Scientist: The target is a DUF222 domain-containing protein from Mycobacteriaceae, possibly just one domain of it: MLRYLDVLSDEFSCEVGSGGGLDGAPLRTVRNMTAPLSGALTNAENDLRTAKSEADPHRQGQYARSAVDAAAEASLDAGASAEERERAQSVLQSALTMIPGSLLREAQSILTTARSETDPHKRRELARSALAKAREAAGRREVTDEERAQARQVIGSARMMSNTTVEAEIRQRSMEREREREVPDVAL

The starting design is an 86-residue minibinder: DSSAKFKKVLKRFLEYLRKAEEAEEKLPPKKKEKFEKKLKEIFKNLKKILKKYKKDGSSSSPSPRKDLIRAFKDLTALFNEIKNSQ

Modelled complex:
């Protein structure tokens, strides 16, 4: 791995330092910066703040992902100060850690809706949607062990609901075939 | 030239990639193998992006920078995963 970084660095006339390029932590001399924050950093911080206060898990996930995009842009901005890049990286890390939880809350909301759905086809589709959201959460790199365990519980509930819905559909079709059995078939 | 901005962005990306490798080195051998594989995938993607940039020469398209930013999101997520594994 490290040899490949050196080869790429040579190829593009870049130096990959082992020193403090990424940890330009502010010392006690963090002083009055007269320049305003960059537009991308400001957007990232606003989106993270909005995501933290958002009650709707779908919108929370949207704001967290928007914060991720803006913070990644700000982190790599050639014109940004080291301090601005460090702030952007902090926002990026925080926003990424919110995404699994927002997906799990969304999956749980979908299951709640599915429990009240009377159409077996719609109910099955809702259960599959919740399953997909929970699986996505469990597959996220930033997922915690607690969130992974929660995802497994949601996945189990969604699969059980899907199976119960299939059984209800089978019973319904059996009842329909019983009614049709009393009607003569037309030879075709 | 116009590539000066891209080279600076790439230098920062490579510095982060090195930090992720250093954090992975501190993990137990079993976990280390898992994350080494994932870091290699990020490295392969980076090589693909750089190949595309060399081919285009003049960067009138934002595509290589956009791809690098997308790869950086993946790298940061992996770094968080490594930290959570300790």
């Amino acid at each position: 791995m490290l040899r490949y970084l050196d080869v790429l660095s040579d190829e593009f006339s870049c130096e990959v330092g082992s020193g403090g390029g990424l940890d330009g932590a502010p010392l006690r001399t963090v002083r009055n910066m007269t320049a305003p924050l960059s537009g991308a950093l400001t957007n990232a911080e606003n989106d993270l703040r909005t995501a933290k206060s958002e009650a709707d898990p779908h919108r929370q996930g949207q704001y967290a992902r928007s914060a991720v995009d803006a913070a990644a842009e700000a982190s790599l901005d050639a014109g940004a100060s080291a301090e601005e890049r460090e702030r952007a990286q902090s926002v990026l890390q925080s926003a990424l850690t919110m995404i699994p939880g927002s997906l799990l809350r969304e999956a749980q909301s979908i299951l709640t809706t599915a429990r009240s759905e009377t159409d077996p086809h719609k109910r099955r589709e809702l259960a599959r949607s919740a399953l997909a959201k929970a699986r996505e959460a469990a597959g996220r790199r930033e997922v915690t062990d607690e969130e992974r365990a929660q995802a497994r519980q949601v996945i189990g509930s969604a699969r059980m609901m899907s199976n119960t819905t299939v059984e209800a559909e089978i019973r319904q079709r059996s009842m329909e075939r019983e009614r049709e059995r009393e009607v003569p078939d037309v030879a075709l | 030239d116009s590539s000066a901005k891209f080279k600076k962005v790439l230098k920062r990306f490579l510095e982060y990639l090195r930090k992720a490798e250093e954090a992975e080195e501190k993990l137990p051998p079993k976990k280390k193998e898992k994350f080494e594989k994932k870091l290699k995938e990020i490295f392969k993607n980076l090589k693909k992006i750089l190949k595309k940039y060399k081919k285009d020469g003049s960067s009138s398209s934002p595509s290589p920078r956009k791809d690098l930013i997308r790869a950086f999101k993946d790298l940061t997520a992996l770094f968080n995963e490594i930290k959570n594994s300790q």

Where do they meet?

Colleague: Three binder helices lie against a mostly helical site. On the target, it includes an N-terminal stretch with L5, L8 and F12, a region from V68 to L96, and a loop around R141. All structures and changes in binding here are computed predictions, with no measurement to confirm them. Each variant is compared with the baseline, the best design up to that point.

Scientist: What does R65L do, in the binder's third helix?

Colleague: It is predicted to be deleterious. Binder R65 forms a salt bridge with target E73, and with leucine the complex cannot be modelled reliably. Leucine has no charge to offer that acid, which may explain the drop.

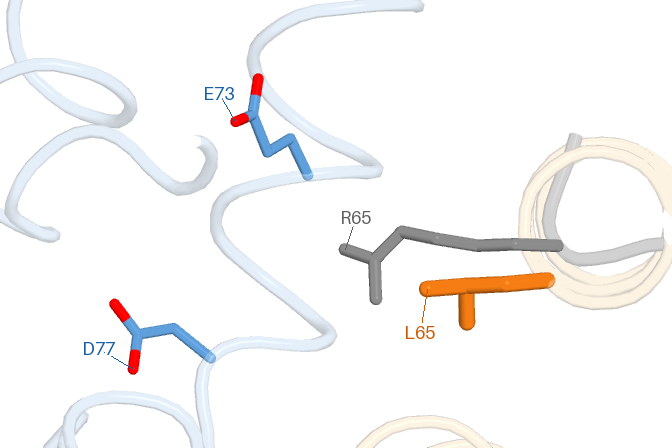
R65L is shown near target E73 and D77, with the old side chain gray, the new one orange and target residues blue. The close-ups each come from a single predicted structure, whose polar contacts are dashed; a bond that most other predictions lack is treated as absent in the text.

Scientist: And E36A, in the second helix?

Colleague: That one is predicted to be neutral. Binder E36 only grazes target M1, and alanine makes no consistent contact, so there seems little to lose. The baseline stays.

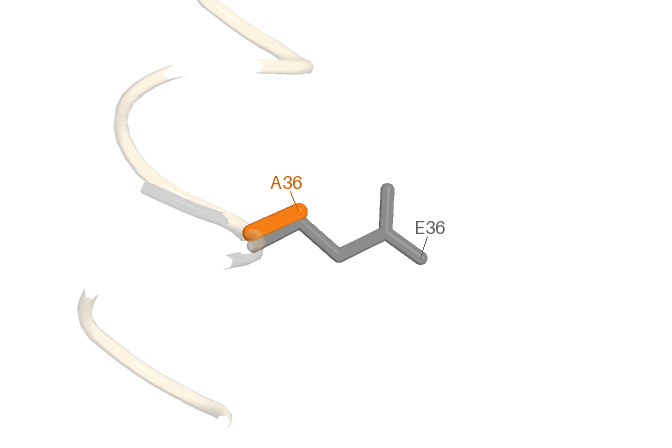
E36A is shown with no target residue close enough to draw.

Scientist: How does E15D+Y16E fare, in the first helix?

Colleague: It ranks lower. Binder E15 brushes target G17, and Y16 rests against target Q89, but the variant's placement is uncertain. Losing the aromatic ring could matter, as could aspartate's poor helix propensity. The two effects cannot be separated here.

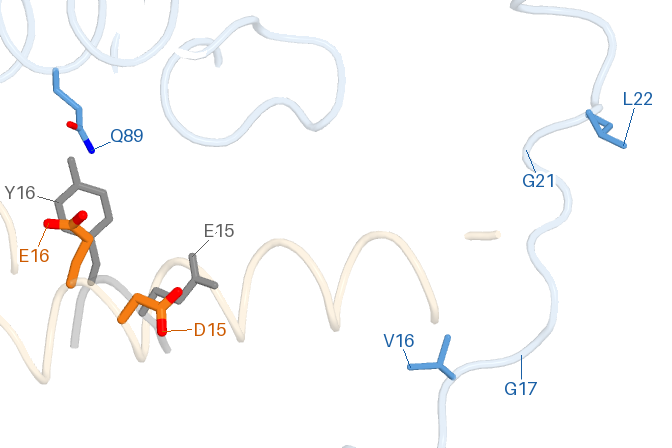
E15D+Y16E is shown with target V16, G17, L22 and Q89.

Scientist: What about K38Y+F43M, both in the second helix?

Colleague: Predicted binding is essentially unchanged. Tyrosine removes a positive charge near target R141 but hardly reaches that residue. Binder F43 lies against target Y4, L5 and L8, whereas methionine meets M1, Y4 and L5. Elsewhere, binder L14 picks up target L8, I69 reaches target L76, and E41 pairs with target R141. The rearrangement brings no net gain, so neither edit is kept.

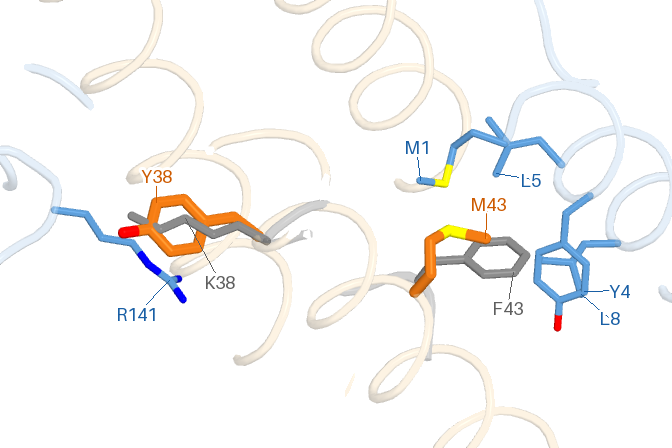
K38Y+F43M is shown with target M1, Y4, L5, L8 and R141.

Scientist: What happens with R12E+Y16E?

Colleague: The pair is predicted to be deleterious. Binder R12 contacts target L76 and R85 and hydrogen-bonds to the backbone of D77, while Y16 contacts target Q89. With two glutamates, no dependable binding mode emerges. An acid might seem a good partner for R85, but both variants containing Y16E rank lower, so this says little about R12E alone.

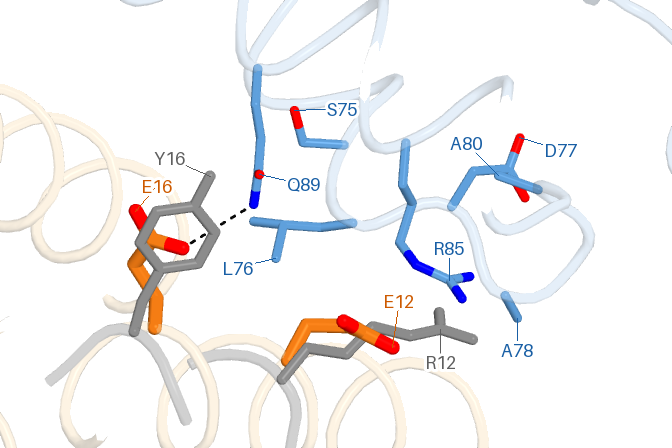
R12E+Y16E is shown with target L76, D77, R85 and Q89.

Scientist: And V9L, in the first helix?

Colleague: Predicted binding is weaker. Binder V9 sits against target L76, and the leucine variant has no trustworthy placement. Both side chains are hydrophobic, so I would infer that the space suits valine's smaller size or its shape.

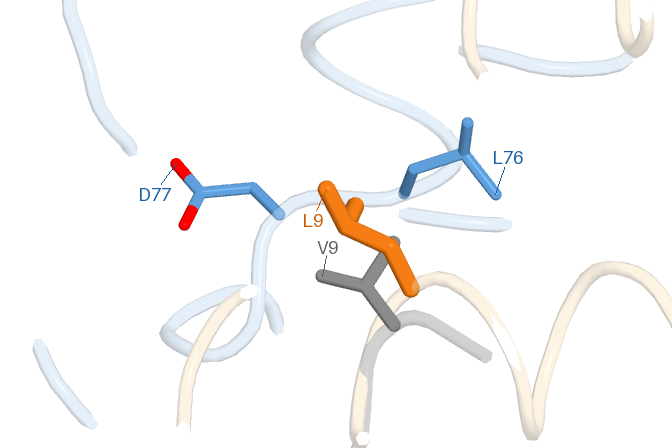
V9L is shown beside target L76 and D77.

Scientist: Does E21Q change anything?

Colleague: It ranks about level with the baseline. Glutamine touches target M1 and L2 just as binder E21 does, suggesting that the charge matters little. Binder I69 gains a contact with target L76, while L46 loses one with target L8. The edit is not carried forward.

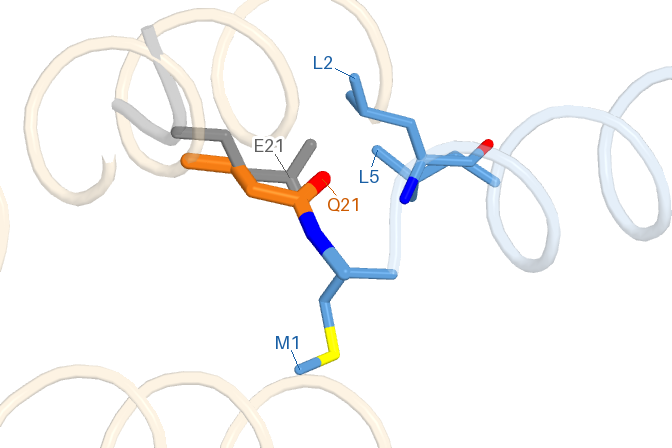
E21Q is shown with target M1, L2 and L5.

Scientist: How about R12F?

Colleague: It ranks far higher and becomes the baseline. Binder R12 carries a positive charge close to target R85. Phenylalanine keeps contact with R85 without that repulsion, and an aromatic ring can lie favorably against arginine, which plausibly explains the gain. This comes despite losing the contact with target L76 and the hydrogen bond to the D77 backbone.

The surroundings adjust too. Binder V9 reaches target A78, Y16 hydrogen-bonds to target Q93, and R65 to the target L76 backbone. Binder K8 and F72 lose contact with target A78 and A72, respectively.

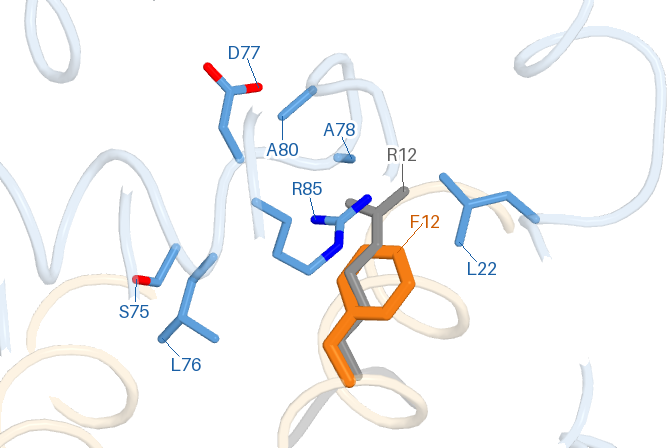
R12F is shown with target L76, D77, A78 and R85.

Scientist: What does L78S do, in the third helix?

Colleague: It is predicted to be strongly deleterious. Binder L78 only skims target R141, yet serine leaves the docking uncertain. So slight a contact does not explain so large a loss.

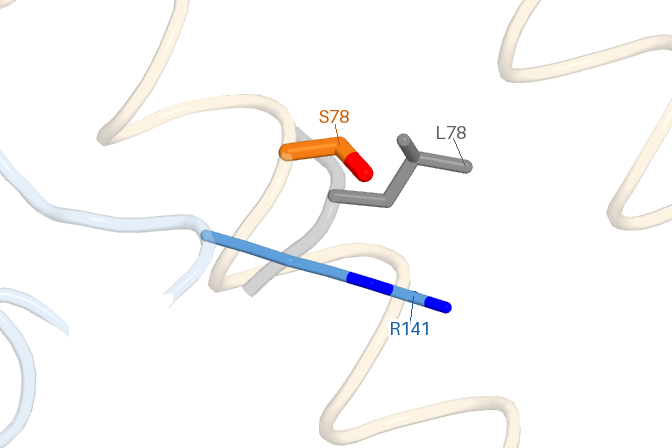
L78S is shown near target R141.

Scientist: And L78K?

Colleague: This also ranks far lower, with no reliable placement. Lysine could repel target R141, but that would not account for serine. A shared explanation might be that leucine supports the binder's own hydrophobic packing.

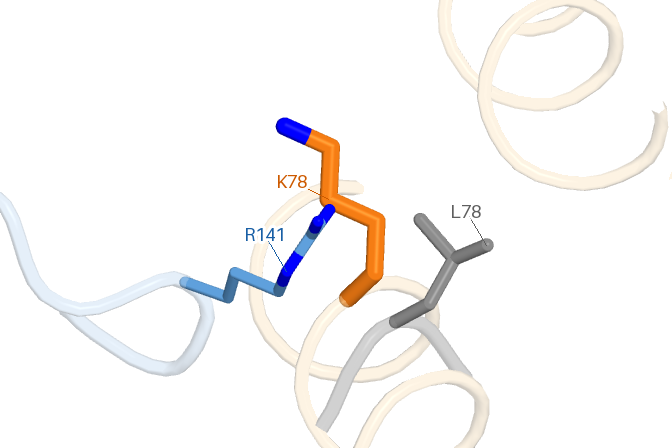
L78K is laid onto the earlier design's pose, near target R141.

Scientist: What about L68K, in the same helix?

Colleague: Predicted binding is much weaker. In this baseline, binder L68 nestles against target L76, and with lysine the model cannot settle on an arrangement. A charge is probably costly against that nonpolar surface.

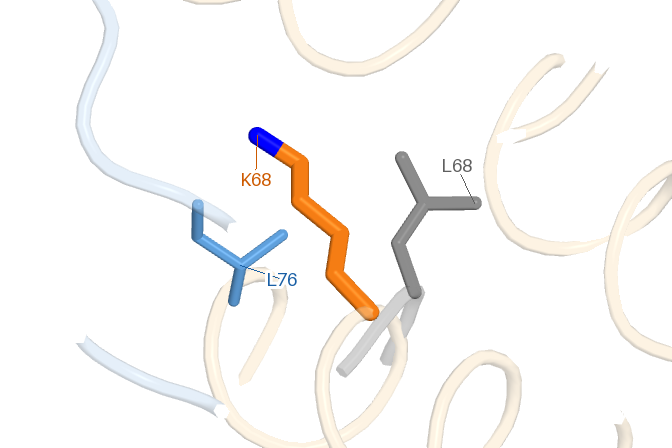
L68K is shown beside target L76.

Scientist: How does T76A come out?

Colleague: It is predicted to be strongly beneficial, so it joins R12F in the baseline. Binder T76 contacts target L92, Q93 and L96, while alanine touches only L92. The binder shifts position, and its F72 loses contact with target Q89. Those losses do not explain the gain by themselves. Perhaps the smaller side chain lets the helix seat better, and alanine also favors helices more than threonine does.

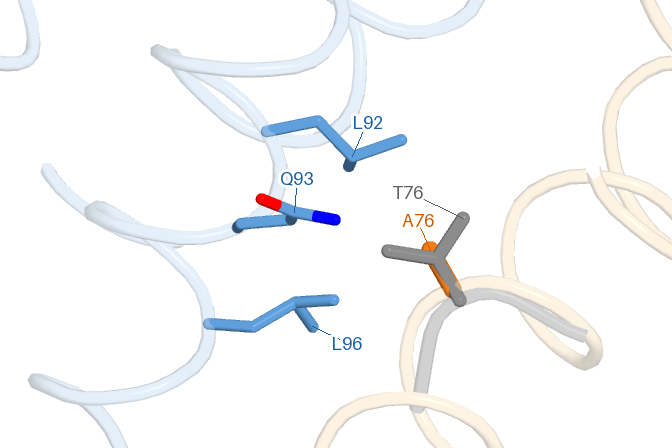
T76A is shown with target L92, Q93 and L96.

Scientist: And N84V, near the binder's C-terminus?

Colleague: It is predicted to be neutral. Binder N84 hydrogen-bonds to the backbone of target E142, and valine instead leans on target T144. Binder F12 trades target Q89 for A78, F13 reaches target L76, and E15 forms a salt bridge with target R85. These exchanges appear to balance, and the baseline keeps asparagine.

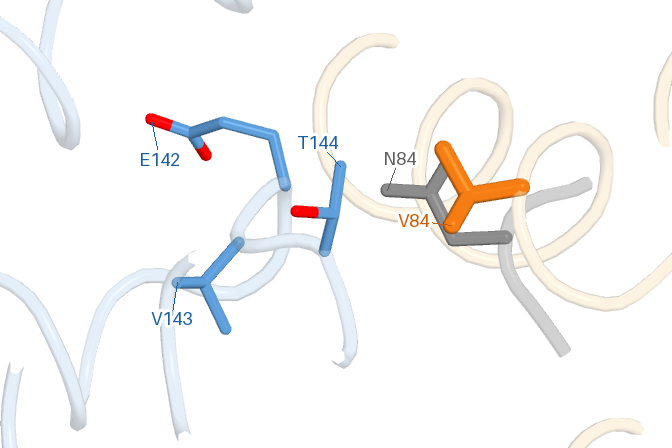
N84V is shown with target E142, V143 and T144.

Scientist: What happens with V9L+L78K together?

Colleague: The variant ranks far lower. Binder V9 now contacts target L76 and A78, and L78 still just brushes target R141. With both replaced, the predicted arrangement is unreliable. Each edit ranks lower on its own in an earlier baseline, so both may contribute.

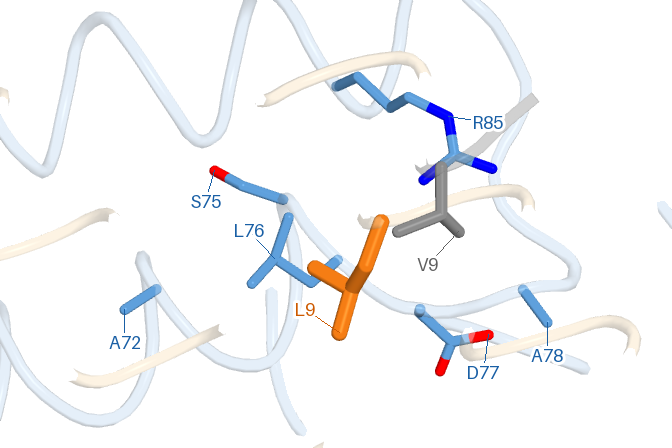
V9L from V9L+L78K is laid onto the earlier design's pose, near target L76, A78 and R85.

Scientist: And L78Q?

Colleague: Predicted binding is far weaker. Glutamine grazes target R141 much as leucine does, while binder R65 loses its hydrogen bond to the target L76 backbone. Serine, lysine and glutamine differ in size and charge, but all are polar. That fits a need for a hydrophobic residue here, perhaps to hold the helices in place, though the target contacts cannot establish it.

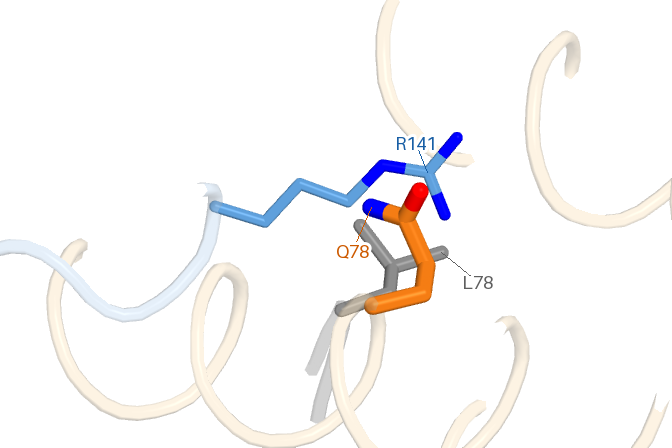
L78Q is shown near target R141.

Scientist: What does K73F do, in the third helix?

Colleague: It is predicted to be highly deleterious. Binder K73 lies along target V68 and A72 and ends in a salt bridge with D69. The phenylalanine variant yields no convincing docking. Lysine seems to suit this spot by offering both a nonpolar stem and a charged tip, whereas a ring is bulkier and cannot form the bridge.

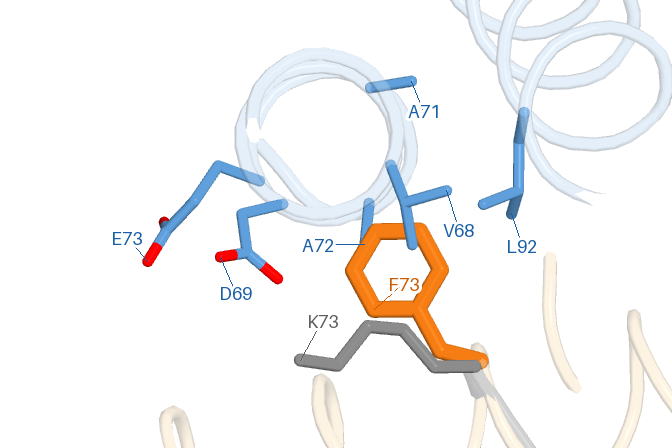
K73F is laid onto the earlier design's pose, near target V68, D69 and A72.

Scientist: How does K5D+L50V fare, across the first and second helices?

Colleague: It ranks higher, and both edits enter the baseline. Binder position 5 still contacts target A78, and position 50 still contacts target F12. The binder shifts, bringing its K7 onto target V16 and its K8 and F12 onto target A78. Binder F12 loses target Q89, and L68 loses target L76. Aspartate may suit the start of a helix, or the smaller valine may allow a different fit, but neither edit can be credited alone.

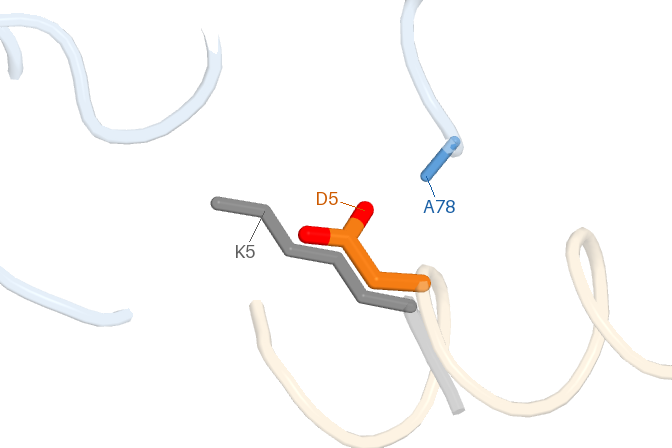
K5D from K5D+L50V is shown beside target A78.

Scientist: Which design is best overall?

Colleague: The one carrying K5D+R12F+L50V+T76A. It ranks far higher than the start, and its interface is predicted with confidence. Its sequence is: DSSADFKKVLKFFLEYLRKAEEAEEKLPPKKKEKFEKKLKEIFKNLKKIVKKYKKDGSSSSPSPRKDLIRAFKDLAALFNEIKNSQ

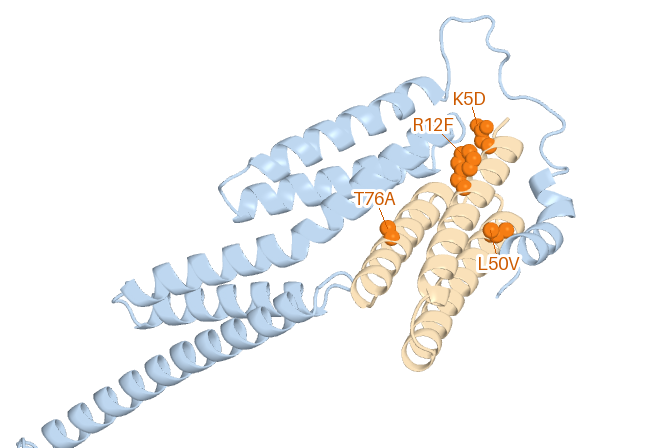
The whole final complex is shown with the target pale blue, the binder pale orange and side chains that differ from the start as orange spheres.

Scientist: So what does this target want from a binder?

Colleague: The predictions favor nonpolar coverage with well-placed charges alongside it. Binder V9, F13, I69 and F72 gather around target L76, while L10, L14, F43, L46 and V50 cover the N-terminal patch containing Y4, L8 and F12. Most of those binder positions are not varied alone, so their roles are inferred from the model.

The clearest predicted gains come from phenylalanine at binder position 12, against target R85, and a small alanine at 76, against target L92. The predictions also favor the D5 and V50 pair, and keeping R65 and K73 opposite target E73 and D69. Binder Y16, which meets target Q89 and Q93, looks worth retaining, although it is only changed in pairs. Positions 21, 36 and 84 tolerate the edits tried.

The predictions disfavor enlarging binder V9 to leucine, replacing R65 or K73 with hydrophobic residues, and putting a charge at 68. They also disfavor polar residues at 78, even though that position makes so little contact with the target.